Side-chain recognition between a minibinder and a DOMON-like domain

A site that mixes acidic groups, aromatic rings and exposed loop backbone poses a problem of matching. A binder must cover the nonpolar surfaces while replacing the water that it strips from the polar ones. The target here, a DOMON-like domain-containing protein from Desulfobulbaceae bacterium A2, presented such a site to a 69-residue minibinder.

Target sequence: MQAAGRQCCSLVPWPGSVLPPDLSVTCQLVRDGVTFSLRYRLAGELAGLALPEALARPERRDGLWQESCFEFFVKPAGGSGYWEGNISPAGHWNLYYFSDYRLGMCQETAVMPPVVRQERQARSLLLEVGFSFERLLTPVTPCCLALSAVVRTTAGQTSYWALNHPASQPDFHHRQGFIFSL

Starting binder sequence: KLTKEELEKIFLKAFLEFQEEYEFDPDNLREQAKEILKKYKKKHKDVKDVEFDEEAIDAFEEYIRHFLR

Structure prediction before any mutation:
Amino acid sequence: MQAAGRQCCSLVPWPGSVLPPDLSVTCQLVRDGVTFSLRYRLAGELAGLALPEALARPERRDGLWQESCFEFFVKPAGGSGYWEGNISPAGHWNLYYFSDYRLGMCQETAVMPPVVRQERQARSLLLEVGFSFERLLTPVTPCCLALSAVVRTTAGQTSYWALNHPASQPDFHHRQGFIFSL
Amino acid sequence: KLTKEELEKIFLKAFLEFQEEYEFDPDNLREQAKEILKKYKKKHKDVKDVEFDEEAIDAFEEYIRHFLR
Repeated sequence: MQAAGRQCCSLVPWPGSVLPPDLSVTCQLVRDGVTFSLRYRLAGELAGLALPEALARPERRDGLWQESCFEFFVKPAGGSGYWEGNISPAGHWNLYYFSDYRLGMCQETAVMPPVVRQERQARSLLLEVGFSFERLLTPVTPCCLALSAVVRTTAGQTSYWALNHPASQPDFHHRQGFIFSL
Repeated sequence: KLTKEELEKIFLKAFLEFQEEYEFDPDNLREQAKEILKKYKKKHKDVKDVEFDEEAIDAFEEYIRHFLR
């Protein structure tokens, strides 16, 4: 794992998840000043997964985690607050602010819609997104990040993927999951 | 009467304290939420006199549903 500016990783599914064989989720994360760019790759047998088609005009929406959803978390140094970013396979997105661990959740208003690009092939879905934190961070504000994904099957099964799973149940907000310093 | 923020702090503490005692069931989540709040109130003096009405139970159910990832 690279320590500064660029991180490449595989997400780990919650232990004991029922998954299609060969399924993997990887992510590349790059920070450029106040912009965080993420490239998620879901690879393997996609036919049984609930992956909506890319939309020409995706929207900001609540509750994206109730379906297949890629997520990232940004926690700046010097406080208890952090952001949660959500991106669906269709391109819908949201950014939430929390004032402390799972507290004070609200939609972040100081953000412009991100650019989302998707590329789907027979055995892979690539999703790229860039979020600008121009009104929220300075270019030198140290941040710790966590990465995760929710993957649902068409049969209604859900698997939870993250950099690590430090708790006794899936918890994408767990402070020990924020292992990328950028 | 508790503010939304005060309720959220109780919800977080109650969920974290009792989450390992439950296999959460989306079809029975409200009853599980009610039981957790009852157990939490019984163990904690700072909320011993707090009344968790039906609205608070509904809010905790939604909190748990959002927490489960």

All structures and binding outcomes were computational estimates, and none was measured. Each design was made from the parent sequence, meaning the best design up to that point. Changes always refer to the binder, and target residues are identified as such.

Design 1. With E8S+F67Y, predicted affinity fell. In the parent sequence, E8 on helix 1 hydrogen-bonded to the backbone of target G104, while F67 on helix 3 lay against target R102 and bonded to it through the main chain. The variant could not be placed reliably, so the responsibility of each change was unclear.

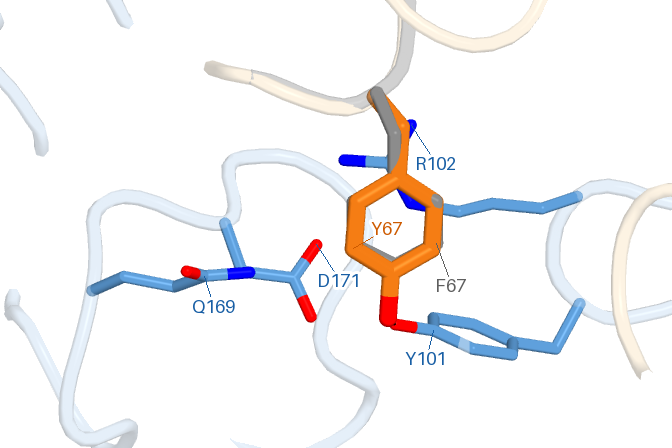
F67Y near target Y101, R102 and Q169, with the old side chain gray, the new one orange and target residues blue. Here and below, any dashes link polar atoms that lie close in one sampled model; the text goes by what most predictions agree on, which may be fewer bonds.

Design 2. L68V+R69E was predicted to be damaging. L68 had only grazed target Y160, but the terminal R69 had rested among target W65, V150, Y160 and F172 and formed salt bridges with target E71 and E84. No dependable complex emerged, plausibly because those carboxylates would repel a glutamate.

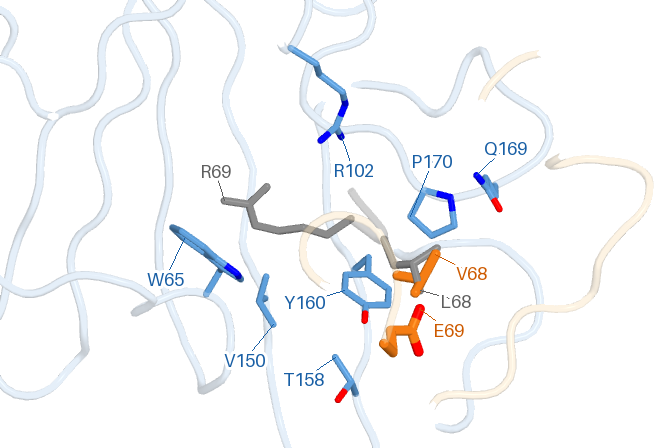
L68V+R69E laid onto the parent's pose, near target W65, R102, V150 and Y160.

Design 3. K9E+L16R+F67W was inferior by the score. The original side chains had lain against target L103, Y101 and R102, respectively, all in one loop. Altered charge or added bulk may have spoiled that fit, but the binding geometry was too uncertain to tell.

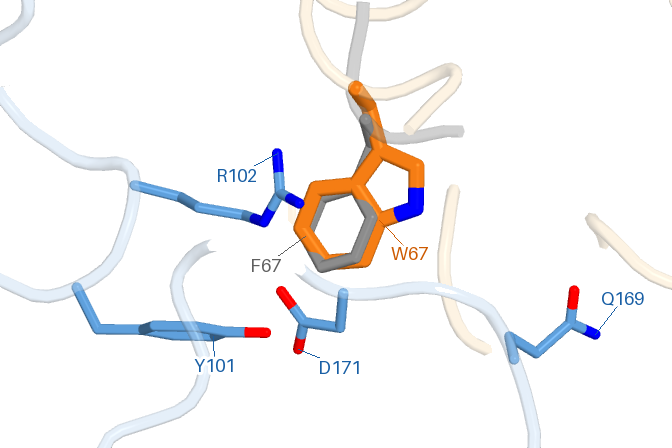
F67W beside target Y101, R102, Q169 and D171.

Design 4. Predicted affinity rose with E5L, which entered the parent sequence. The glutamate on helix 1 had made no lasting contact, whereas leucine brushed target S99, L103 and G104. Binder K4 also gained a hydrogen bond to the backbone of target M105. A nonpolar group probably suited the neighborhood of target L103 better than a charge did.

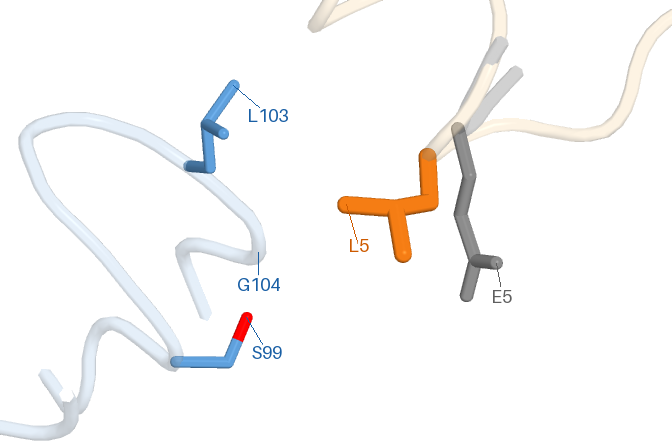
E5L beside target S99, L103 and G104.

Design 5. R69L lowered predicted affinity sharply, and no reliable binding mode was found. Leucine offered hydrocarbon to the target's aromatic rings but could not replace the salt bridges to target E71 and E84. This single change suggested that the pocket needed a positive charge.

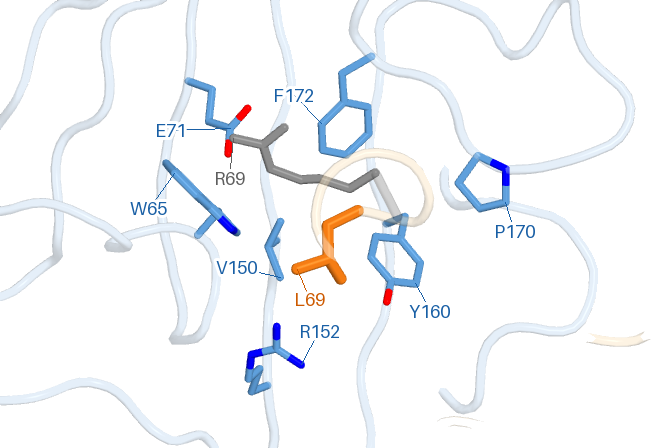
R69L with target W65, E71, Y160 and F172.

Design 6. For E8K+F67Y, predicted affinity was lower. Position 8 exchanged its bond to target G104 for a salt bridge with target E67, and the ring at binder position 67 now met target W65. The binder shifted, gaining other contacts but losing those of K4, K9 and L12 with target M105, L103 and Y101, respectively. The new arrangement apparently did not repay these losses.

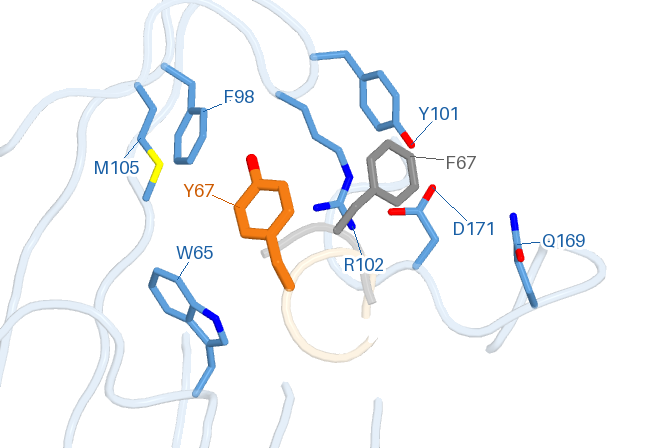
F67Y among target W65, Y101, R102 and M105.

Design 7. E20D was predicted to be tolerated, with no clear gain, and was not retained. Glutamate had made glancing contact with target S168, while the shorter aspartate hydrogen-bonded to target Q169. Loss of the bond from binder K4 to target M105 may have offset this.

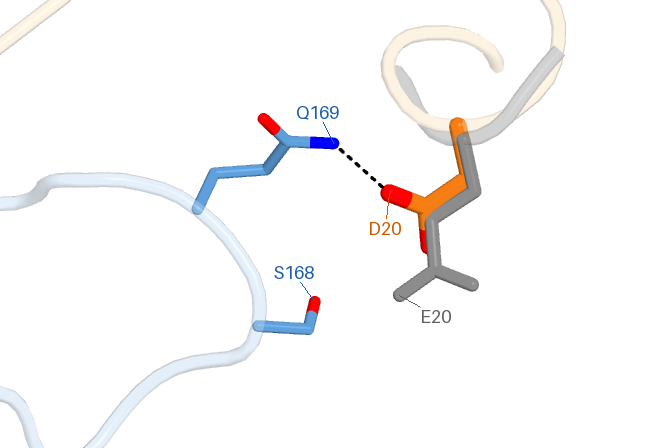
E20D beside target S168 and Q169.

Design 8. E8Q+E62R proved inferior by the score. Glutamine kept the bond to target G104, and position 62 on helix 3 had no steady partner before or after. Binder K4 and Y63, however, lost their bonds to the backbone of target M105 and R102, which may explain the decline.

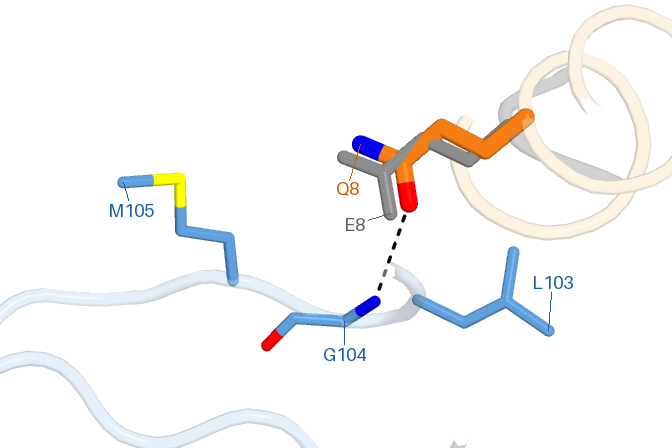
E8Q beside target L103, G104 and M105.

Design 9. L5I+F15M+R69K was predicted to be advantageous and became the parent sequence. Isoleucine settled against target L103, while methionine gave up a faint contact with target Q169. Lysine preserved the salt bridges and aromatic contacts of arginine and added a main-chain hydrogen bond with the backbone of target F172. The pocket thus accepted another cation, although no single change could be credited with the gain.

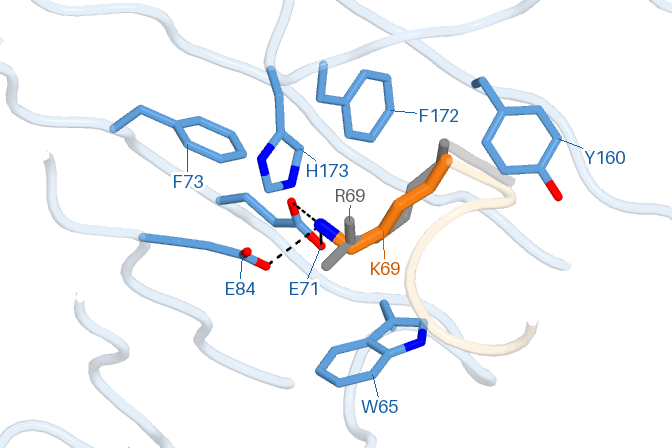
R69K among target W65, E71, E84, Y160 and F172.

Design 10. Predicted affinity fell with I5Q+R65W. Glutamine lost the packing against target L103, whereas the new tryptophan on helix 3 simply kept the main-chain bond that arginine had made to the target's own W65. Loss of nonpolar contact at position 5 was the likelier cause.

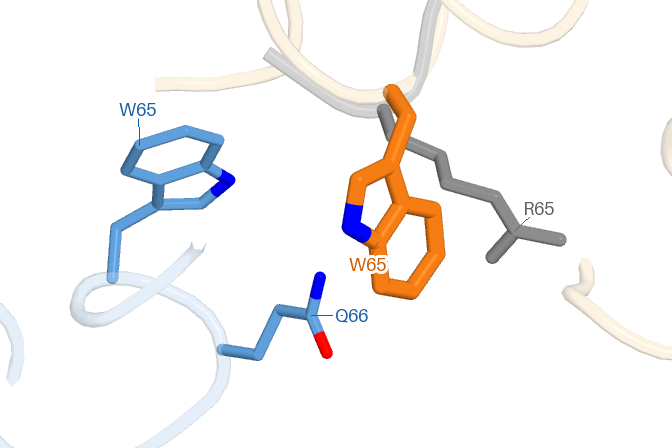
Binder change R65W beside target W65 and Q66.

Design 11. Q19K+K69R gave higher predicted affinity, and both changes were carried forward. On helix 1, K19 lay along target Q169 and hydrogen-bonded to it, where glutamine had scarcely reached it. The restored R69 kept the salt bridges despite the nearby positive charge of target R102. Binder H66 gained a main-chain bond to that arginine, while binder E20 and R65 lost contacts. Because the changes came together, they did not establish which cation was preferable at position 69.

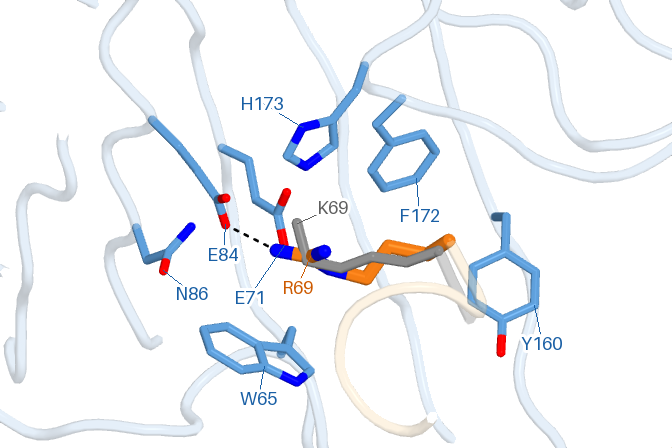
K69R among target W65, E71, E84, Y160 and F172.

Design 12. I5L+L29I was superior by the score and replaced the parent sequence. Leucine touched target L103 more lightly than isoleucine had, and position 29 on helix 2 made no persistent target contact in either form. The contacts did not explain the improvement.

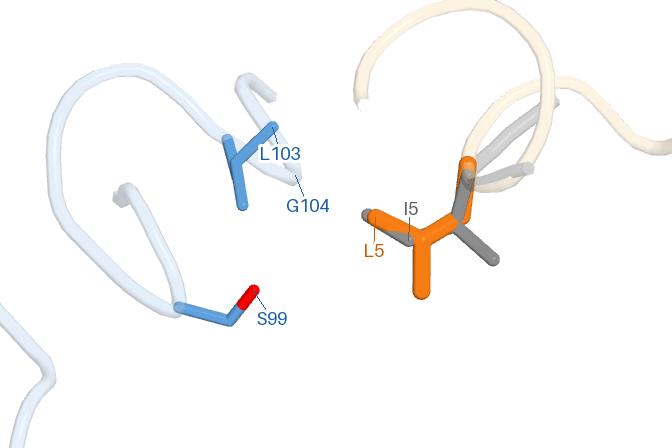
I5L beside target S99, L103 and G104.

Design 13. With R65L+R69V, predicted affinity fell steeply. L65 made a main-chain bond to target W65, and V69 still touched that ring. Valine, however, lost the salt bridges and the contacts with target Y160 and F172. As with leucine in design 5, a short, neutral side chain seemed unable to satisfy the pocket.

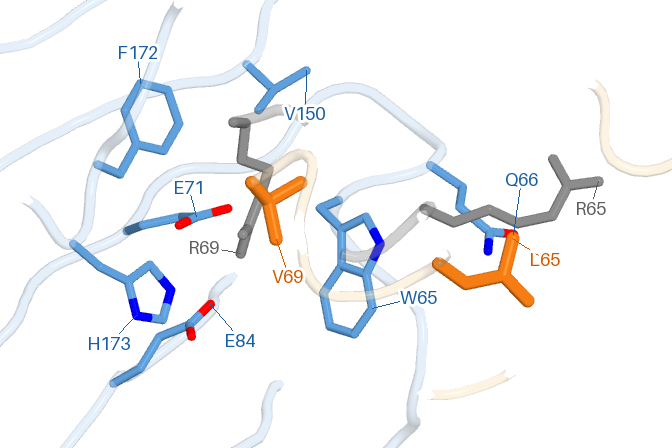
R65L+R69V with target W65, Q66, E71, E84 and F172.

Design 14. E62K+F67Y left predicted affinity about level and was not adopted. K62 formed a salt bridge with target D62, and Y67 stayed against target R102, gaining a main-chain bond to it as binder H66 lost its own. Tyrosine appeared acceptable here, which cast suspicion on the replacement of E8 in designs 1 and 6.

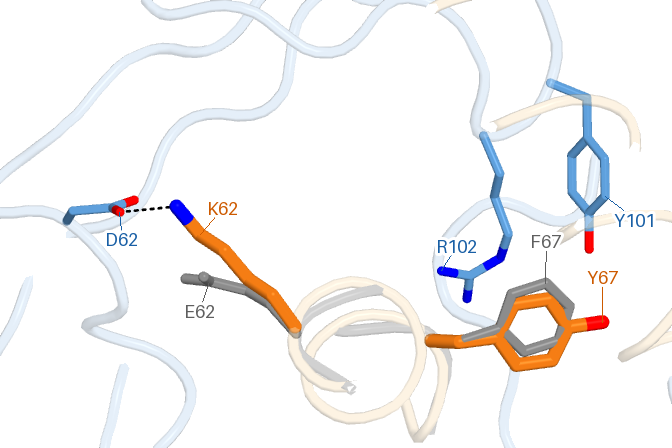
E62K+F67Y near target D62, Y101 and R102.

Design 15. E8R+E20L+L68M was predicted to be severely damaging. It removed the glutamates that bonded to target G104 and S168, along with a leucine that skimmed target Y160 and P170. Loss of those hydrogen-bond acceptors was a plausible cause, but no trustworthy complex was available to confirm it.

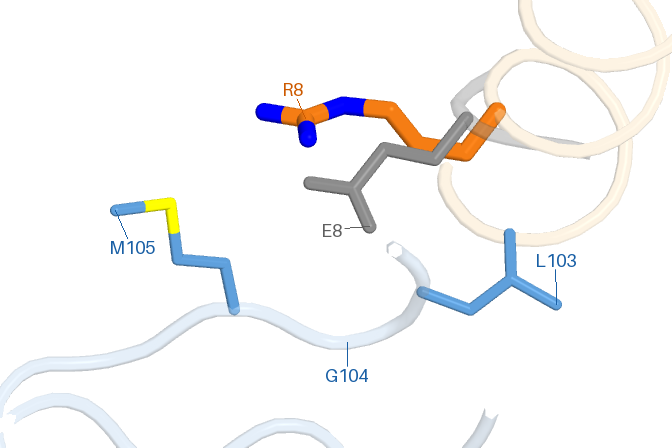
E8R beside target L103, G104 and M105.

Design 12 was the best overall, carrying E5L+F15M+Q19K+L29I relative to the start. Its predicted affinity was far higher than that of the starting binder, and its interface was modelled with confidence.

Final binder sequence: KLTKLELEKIFLKAMLEFKEEYEFDPDNIREQAKEILKKYKKKHKDVKDVEFDEEAIDAFEEYIRHFLR

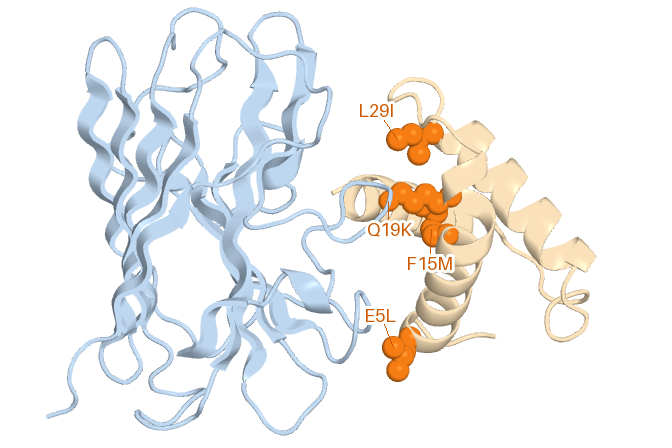
The final complex, with the target pale blue, the binder pale orange and side chains that differ from the start as orange spheres.

Above all, the predictions favored a long, positively charged side chain at binder position 69. Arginine or lysine could lie against target W65, Y160 and F172 while pairing with target E71 and E84. Helix 3 supported this anchor: Y63 bonded to the backbone of target R102, and phenylalanine or tyrosine at position 67 covered the same residue. H66 bonded to target E84 amid target W65, F98, M105 and H173, although neither it nor Y63 was varied.

On helix 1, the favored designs had leucine or isoleucine at position 5 near target L103 and glutamate at position 8 facing the backbone of target G104, with K4, K9 and L12 holding the same loop. Lysine at position 19 and an acidic residue at 20 suited target S168 and Q169. The predictions argued most strongly against an aliphatic or acidic residue at position 69. They also discouraged a polar residue at 5 and replacement of E8, though E8 was only ever changed alongside other residues.